# Nanobody variants against a putative transcriptional regulator

A glutamate on one of the target's helices is the most distinctive residue of this site: although it is charged, the starting nanobody surrounds it with aromatic rings. The target is a putative transcriptional regulator from Alphaproteobacteria. Every structure and binding outcome described here comes from computation, and none has been measured.

Target sequence: MTKLNALKKKLLKRPDVRTEYVSLADEFSIAEALIRARAEADMTQEQVAERMQTSQSYVAKLESGRVSPSMKALQRYAAATGARLKISLEHAASQ

Starting nanobody (VHH): QLQLVESGGGLVQAGGSLRLSCTASGSTSRMGWFRQGPGKEREFVAGISISDGKSYYVDSVKGRFTISRDNAKNTLYLQMNSLKSEDTAVYYCAANYAGDGHHYEHWGKGTRVTVSS

The predicted pose of the binder on its target:
């Protein structure tokens, strides 16, 4: 069974795929977006966790950049920080 | 097109300090620092919101790194103190145009930071 990470590494070795994949994945960081939203709300991880009815360690895990949060987790985080969750898919631009 | 030019990387001993700079050629709405260590994926380090000037950091650098911006010079800084070998990476400046950008569209070429033990 090929894990998503293994597939990503294989695709990243192809020049045409690597450029396109890196552009889509690296232009958006879920971790950056979450941390920024909390900072703009002037909140601590504990305060976000309280509003999400979860633990501070779970919030830290979401912000680590090492896990893929579910859409439900993203929606709850956005609500807790007063941010709006917007998701868009854009056609890749020529380089 | 927005251009970003990083500088300030180099070789430094563990426990030492470096200051990275990134000069943008135009207006930006969001700027930040990312890094990519050997054999690793690029990861977020620190960012600054232009609208309210608030800075934010990944936990692994909080308390050691300070991001700041000089608006008059369109220059982003990253002061890195108490450096560890884990901080060895190519550091990238990233930015978006002023306006309604939702992701980082512009990236510098990176500046290498090597922390020796």
């Amino acid at each position: 069974m090929t894990k998503l990470n293994a597939l990503k590494k294989k695709l990243l070795k192809r020049p045409d795929v690597r450029t396109e994949y890196v552009s889509l994945a690296d232009e958006f960081s879920i971790a950056e977006a979450l941390i920024r939203a909390r900072a703009e709300a002037d909140m601590t991880q504990e305060q976000v966790a309280e509003r999400m009815q979860t633990s501070q360690s779970y919030v830290a895990k979401l912000e680590s950049g090492r896990v893929s949060p579910s859409m439900k987790a993203l929606q709850r985080y956005a609500a807790a920080t007063g941010a709006r969750l917007k998701i868009s898919l854009e056609h890749a631009a020529s380089q | 097109q927005l251009q970003l030019v990083e500088s300030g990387g180099g070789l430094v001993q563990a426990g030492g300090s470096l200051r990275l700079s990134c000069t943008a050629s135009g207006s930006t709405s969001r700027m930040g620092w990312f890094r990519q260590g050997p054999g690793k994926e690029r990861e977020f380090v620190a960012g600054i919101s232009i609208s309210d000037g608030k800075s934010y950091y990944v936990d692994s650098v909080k308390g050691r790194f300070t991001i700041s911006r000089d608006n008059a010079k369109n220059t982003l800084y990253l002061q890195m103190n108490s450096l560890k070998s884990e901080d060895t990476a190519v550091y990238y400046c990233a930015a978006n145009y002023a306006g309604d950008g939702h992701h980082y569209e512009h990236w510098g070429k990176g500046t290498r930071v090597t922390v020796s033990s």

Residues are numbered sequentially along each chain, with no antibody numbering scheme. The glutamate is target E32, which accepts hydrogen bonds from binder Y56 and Y104 and lies against binder F44. Further along the target, I35, R36 and A39 form a shelf for binder Y56, and D42, in the following loop, makes a salt bridge with binder K54. Binder R30, D59 and K62 lie near like charges, at target R36, E63 and R38 respectively.

Each round makes a mutation in the template, meaning the best design so far, and is judged against it.

## Round 1: H103->G

H103->G lowers the predicted affinity. Binder H103, in CDR3, only grazes target E90, yet with glycine the model cannot place the nanobody reliably. So faint a contact does not explain the loss, and the template keeps its histidine.

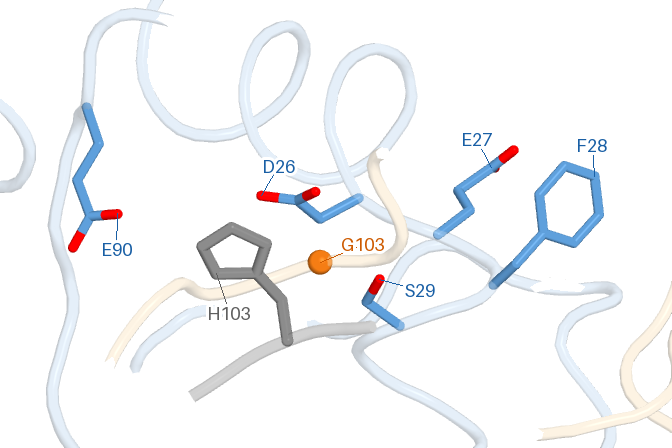
H103->G near target E27, F28 and E90, with the old side chain in gray, the new residue in orange and target residues in blue. The close-ups each come from a single predicted structure, whose polar contacts are dashed; the text goes by what most predictions agree on, which may be fewer bonds.

## Round 2: Y56->F

The calculation disfavors Y56->F. Binder Y56, at the end of CDR2, lies across target E32, I35, R36 and A39 and donates a hydrogen bond to E32. Phenylalanine keeps the ring but lacks the hydroxyl, and the variant has no dependable binding mode. This suggests that the hydrogen bond matters, as one would expect for a partly covered carboxylate.

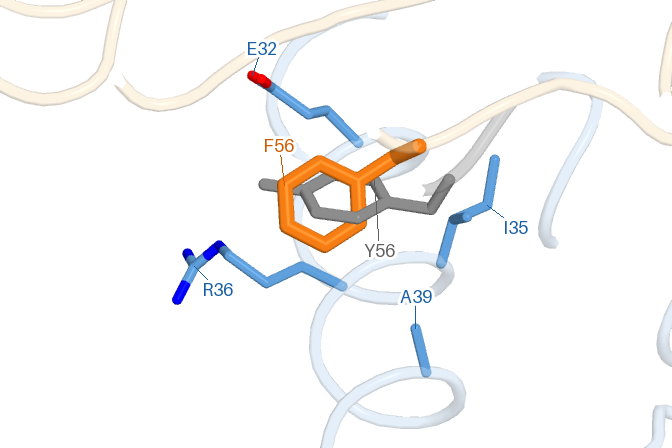
Y56->F with target E32, I35, R36 and A39.

## Round 3: H103->S

With H103->S, the nanobody is less likely to bind, by the model. Serine is small and polar, and once it replaces the histidine that skims target E90, the placement becomes uncertain. The contacts again offer little explanation, though an effect on the shape of CDR3 is possible.

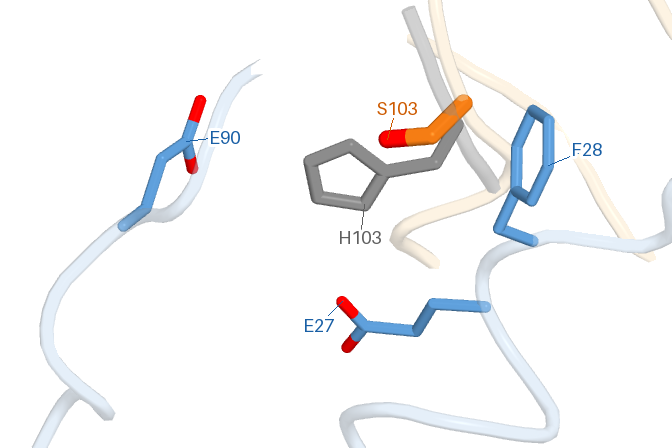
H103->S laid onto the template's pose, near target E27, F28 and E90.

## Round 4: D100->E

D100->E is predicted to be harmless, ranking about level with the template. Neither acid makes a lasting contact with the target from this CDR3 position. The nanobody shifts, but the extra methylene brings no evident benefit and is not carried forward.

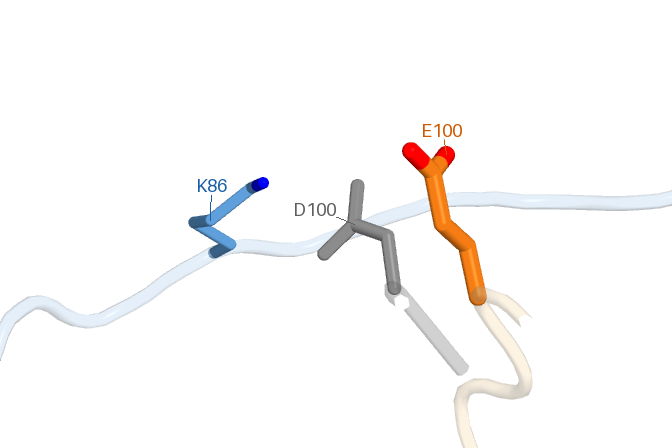
D100->E with target K86.

## Round 5: K54->N

K54->N is expected to give a weaker binder. Binder K54 reaches from CDR2 to pair with target D42. Asparagine is shorter and neutral, and the model finds no convincing complex for it. Losing the salt bridge is the likely cause, although charge and reach change together here.

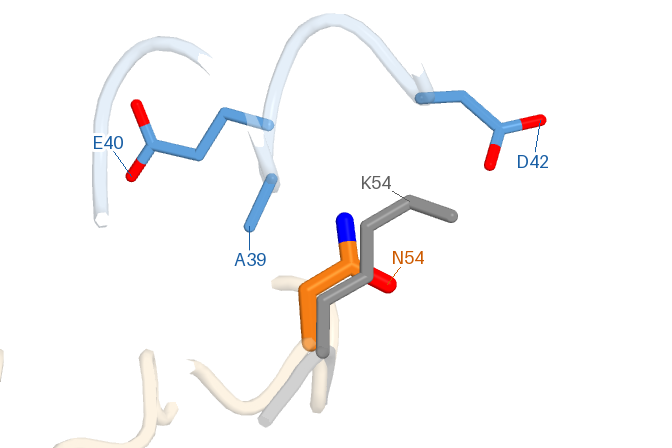
K54->N superposed on the template's pose, with target A39, E40 and D42.

## Round 6: H103->L

Predicted affinity drops with H103->L. The histidine's marginal contact with target E90 gives way to a complex too uncertain to interpret. Leucine has roughly similar bulk, so filling the space is apparently not enough to replace histidine in this template.

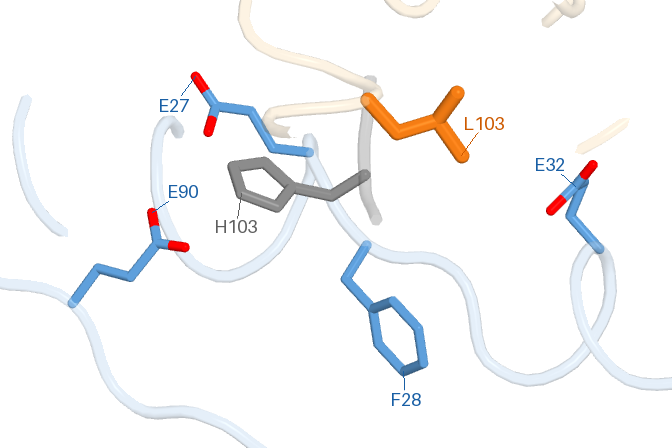
H103->L laid onto the template's pose, beside target E27, F28, E32 and E90.

## Round 7: Y56->K

Y56->K is predicted to be harmful. Lysine could in principle pair with target E32, but no reliable arrangement emerges. It lacks the flat face that tyrosine lays on target I35, R36 and A39, and it would bring a positive charge close to R36. Either could account for the result.

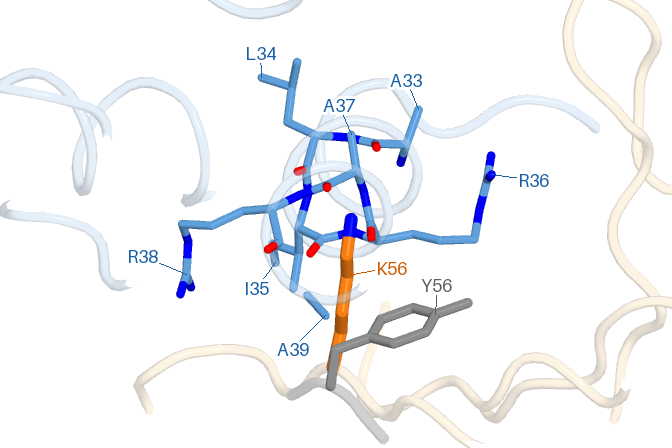
Y56->K placed on the template's pose, along the target stretch that includes I35, R36 and A39.

## Round 8: Y56->R

The model rates Y56->R as less likely to bind. Arginine offers a planar group and hydrogen bond donors, yet tyrosine's contacts with target E32 and the neighboring shelf are replaced by no well-defined interface. A donor alone seems insufficient, at least when it carries a positive charge beside target R36. The starting design is still the template.

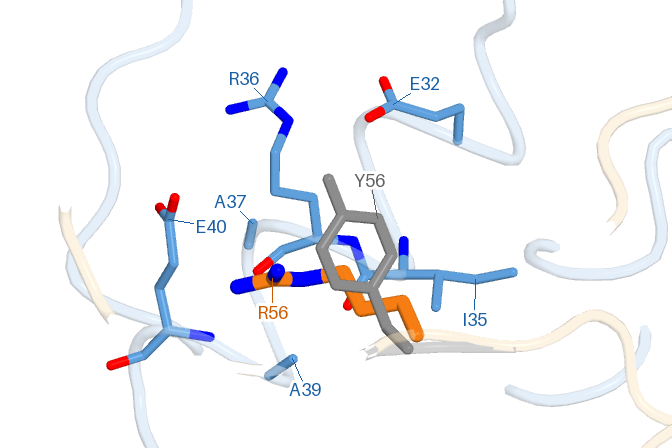
Y56->R laid onto the template's pose, with target E32, I35, R36 and A39.

## Round 9: Y56->W

Y56->W raises the predicted affinity and becomes the template. The nanobody shifts, and tryptophan keeps the hydrogen bond to target E32 while resting on I35, R36 and A39. Its ring no longer lies against E32 itself.

Like tyrosine, tryptophan combines a neutral aromatic surface with a donor, here the indole NH. Phenylalanine, lysine and arginine each lack part of that combination. The advantage over tyrosine may come from the broader ring or from the adjusted placement.

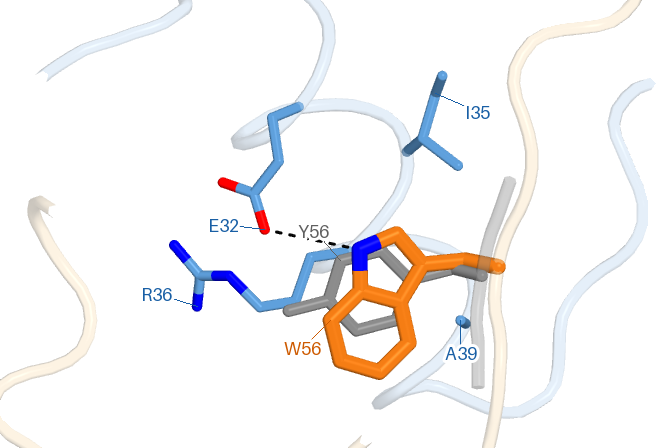
Y56->W with target E32, I35, R36 and A39.

## Round 10: H102->S

H102->S is favored by the calculation and joins W56 in the template. The CDR3 histidine only brushes target F28 and R36, whereas serine sits against F28 and hydrogen bonds to R36. Elsewhere, binder R30 gains a salt bridge with target E32. The smaller side chain plausibly lets the loop settle closer, so the benefit may extend beyond position 102.

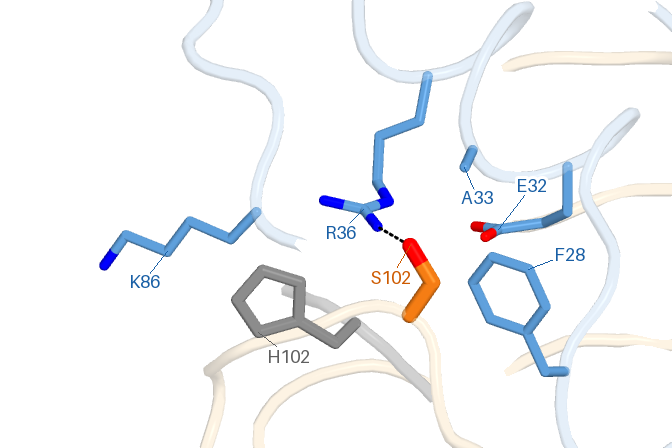
H102->S among target F28, E32, A33 and R36.

## Round 11: H103->G

On this template, H103->G is predicted to be helpful, and it is kept. The histidine now lightly contacts target E27 and F28, and glycine retains only the glancing contact with F28. Most of the change is elsewhere: binder F34 comes against target E32, W56 firms up its contact with target A39, and binder K62 no longer sits near the like charge of target R38. In exchange, binder G101 loses a backbone hydrogen bond to target R36, and S102 loses its packing against F28.

The same mutation is disfavored in round 1. With W56 and S102 present, the loop has different surroundings, and glycine's flexibility may now help the whole face fit. A verdict on a mutation belongs to the background in which it is made.

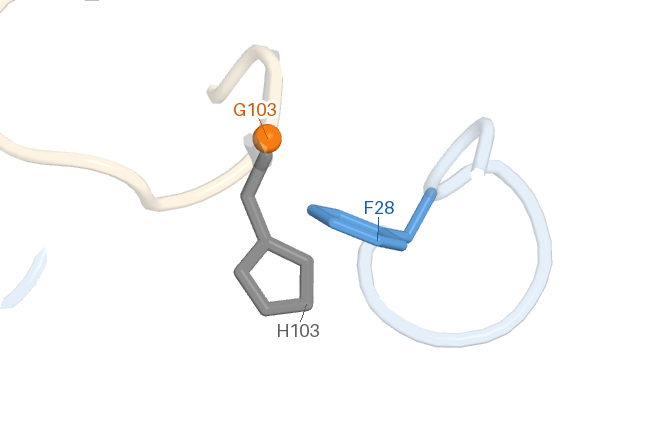
H103->G near target F28, with the previous binder laid onto the new pose.

## Round 12: E105->S

E105->S makes for a weaker predicted binder. Neither side chain at this CDR3 position holds a steady contact with the target. The nanobody moves, gaining a backbone hydrogen bond from S102 to target R36 but bringing binder K62 back near target R38. That repulsion may contribute, though the contacts do not settle the cause. E105 stays.

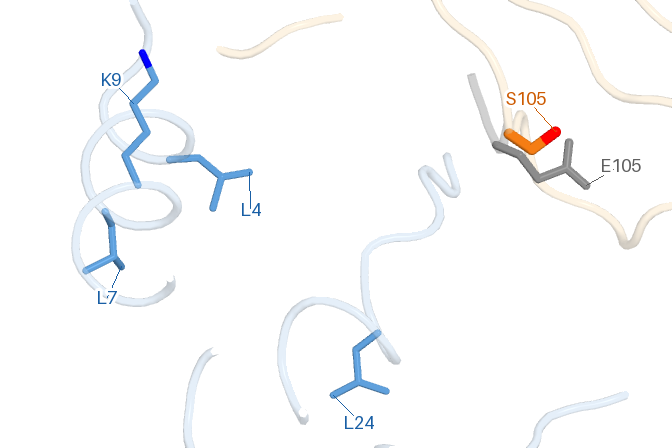
E105->S with target L4, L7, K9 and L24.

## Round 13: R30->L

Predicted affinity is far lower with R30->L. Binder R30, in CDR1, forms a salt bridge with target E32 and lies against target R36 despite their like charges. Leucine removes that possible repulsion, but also the salt bridge, and no trustworthy complex results. The arginine's contacts appear to be worth much more than the repulsion costs.

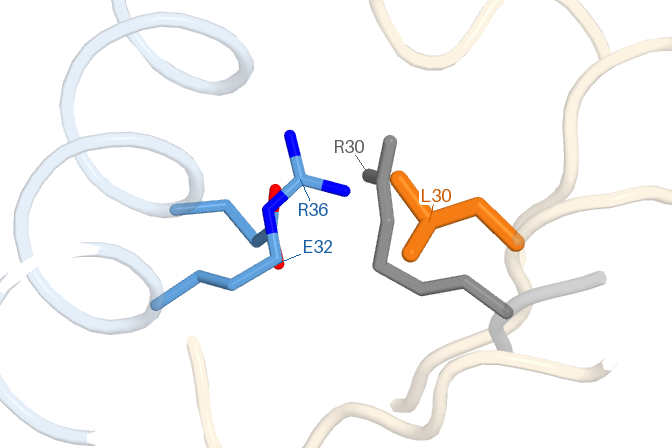
R30->L with target E32 and R36.

## Round 14: S55->T

S55->T leaves the predicted affinity about unchanged. This CDR2 residue lies between binder K54 and W56, but serine and threonine alike only skim target A39. The added methyl group seems to be tolerated without doing anything useful, so the template keeps serine.

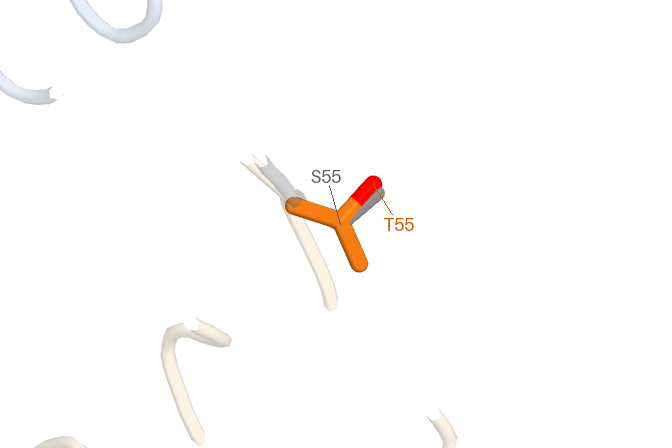
S55->T, with no target residue close enough to be drawn.

## Round 15: R30->K

The calculation strongly disfavors R30->K. Lysine preserves the positive charge, yet the arginine's contacts with target E32 and R36 give way to an unresolved binding mode. Charge alone is evidently not enough. Arginine's flat guanidinium can engage a carboxylate with its edge while lying against another arginine, a geometry that lysine probably cannot reproduce.

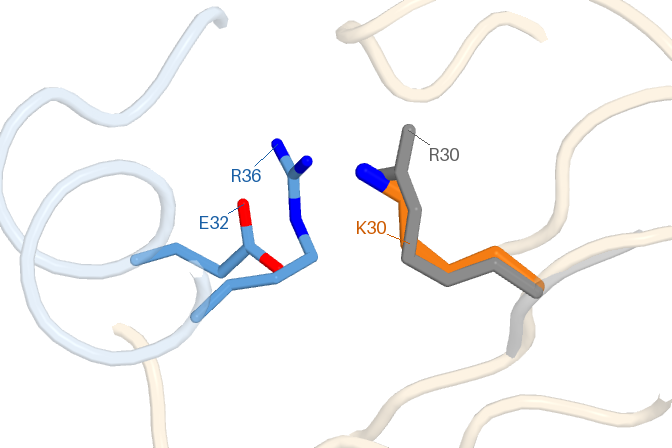
R30->K laid onto the template's pose, with target E32 and R36.

## Round 16: R30->W

R30->W is much less likely to bind, by the model. An indole might stack on target R36, but it cannot replace the salt bridge to target E32, and the variant finds no secure placement. Taken with leucine and lysine, this suggests that the position needs charge and a planar end group together.

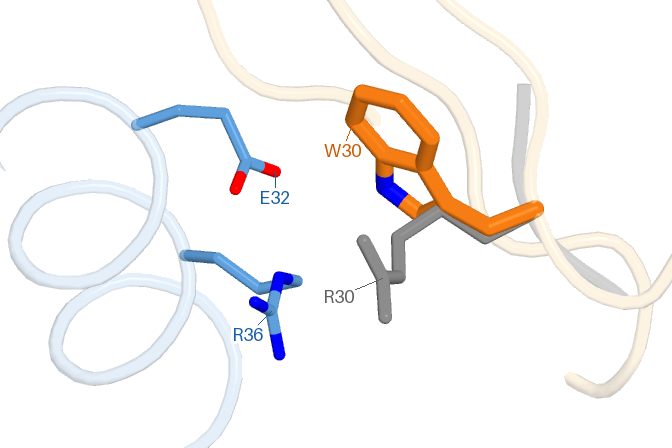
R30->W superposed on the template's pose, beside target E32 and R36.

## Round 17: K54->Q

K54->Q is predicted to be very harmful. In this template, the lysine rests on target A39 as well as pairing with target D42, and with glutamine the model cannot settle on a complex. Glutamine reaches further than the asparagine of round 5 but is equally neutral, so the missing charge is the simplest explanation for both results.

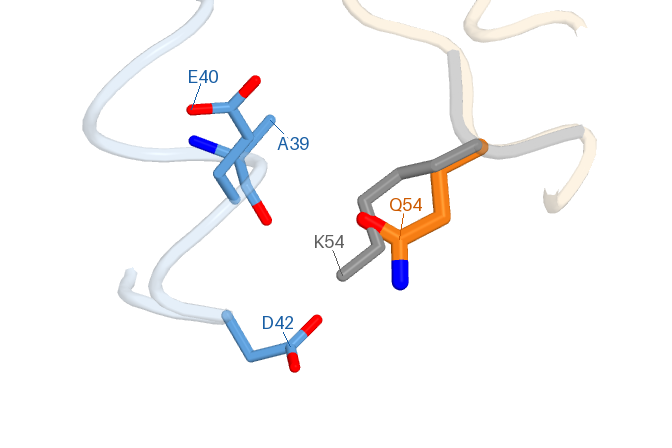
K54->Q laid onto the template's pose, with target A39, E40 and D42.

## Round 18: G101->L

A weaker binder is expected from G101->L, and it is not kept. The CDR3 glycine lies just within reach of target F28 and R36, while leucine makes no persistent contact. The nanobody shifts, and binder S102 gains packing against F28 and a backbone hydrogen bond to R36. Those gains do not explain a loss, so the cost may lie in fitting a bulky residue into the loop.

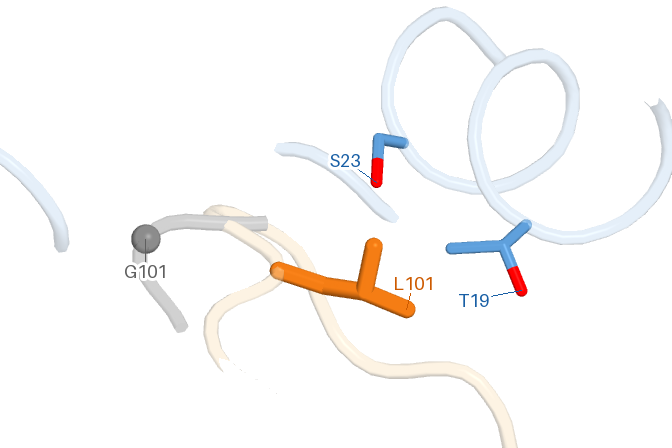
G101->L near target T19 and S23, with the previous binder laid onto the new pose.

## The best design and what this target wants

The best design is the template from round 11, carrying Y56->W + H102->S + H103->G. Its predicted affinity is far higher than that of the start, although the modelled interface is only moderately confident.

Final sequence: QLQLVESGGGLVQAGGSLRLSCTASGSTSRMGWFRQGPGKEREFVAGISISDGKSWYVDSVKGRFTISRDNAKNTLYLQMNSLKSEDTAVYYCAANYAGDGSGYEHWGKGTRVTVSS

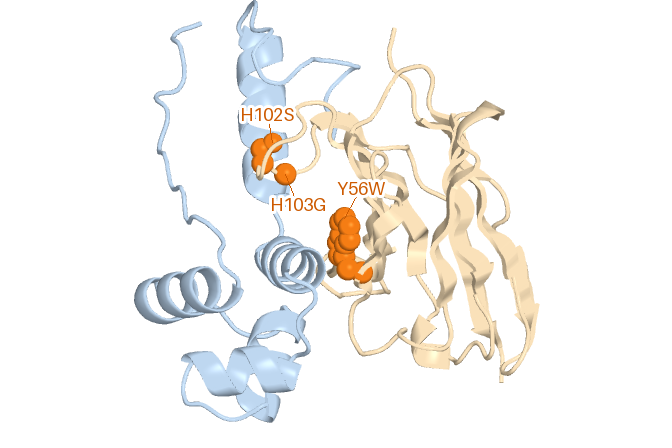
The whole final complex, with the target in pale blue, the binder in pale orange and the side chains that differ from the start as orange spheres.

The predictions favor a binder built around target E32. Binder R30 supplies a salt bridge to it, W56 and Y104 donate hydrogen bonds, and F34 and F44 enclose it with aromatic rings. Next to it, binder F44, W56 and V58 cover target I35. At the edges, binder K54 pairs with target D42, D59 hydrogen bonds to target Q45, and W107 hydrogen bonds to target E27. Of these binder positions, only 30, 54 and 56 are probed by mutation, so the other roles rest on the modelled structure alone.

The favored side chains are arginine at 30, positively charged lysine at 54, and an aromatic hydrogen bond donor at 56, with tryptophan ahead of tyrosine. Near target F28 and R36, the calculation prefers a compact stretch of CDR3: glycine at 101, serine at 102 and, once W56 and S102 are in place, glycine at 103.

By the same predictions, avoid replacing R30, even with lysine, and avoid neutralizing K54 or stripping position 56 of its ring or its donor. Leucine at 101 and serine at 105 are also disfavored, so a residue with little direct contact is not necessarily free to change. The conservative swaps at 55 and 100 make little predicted difference.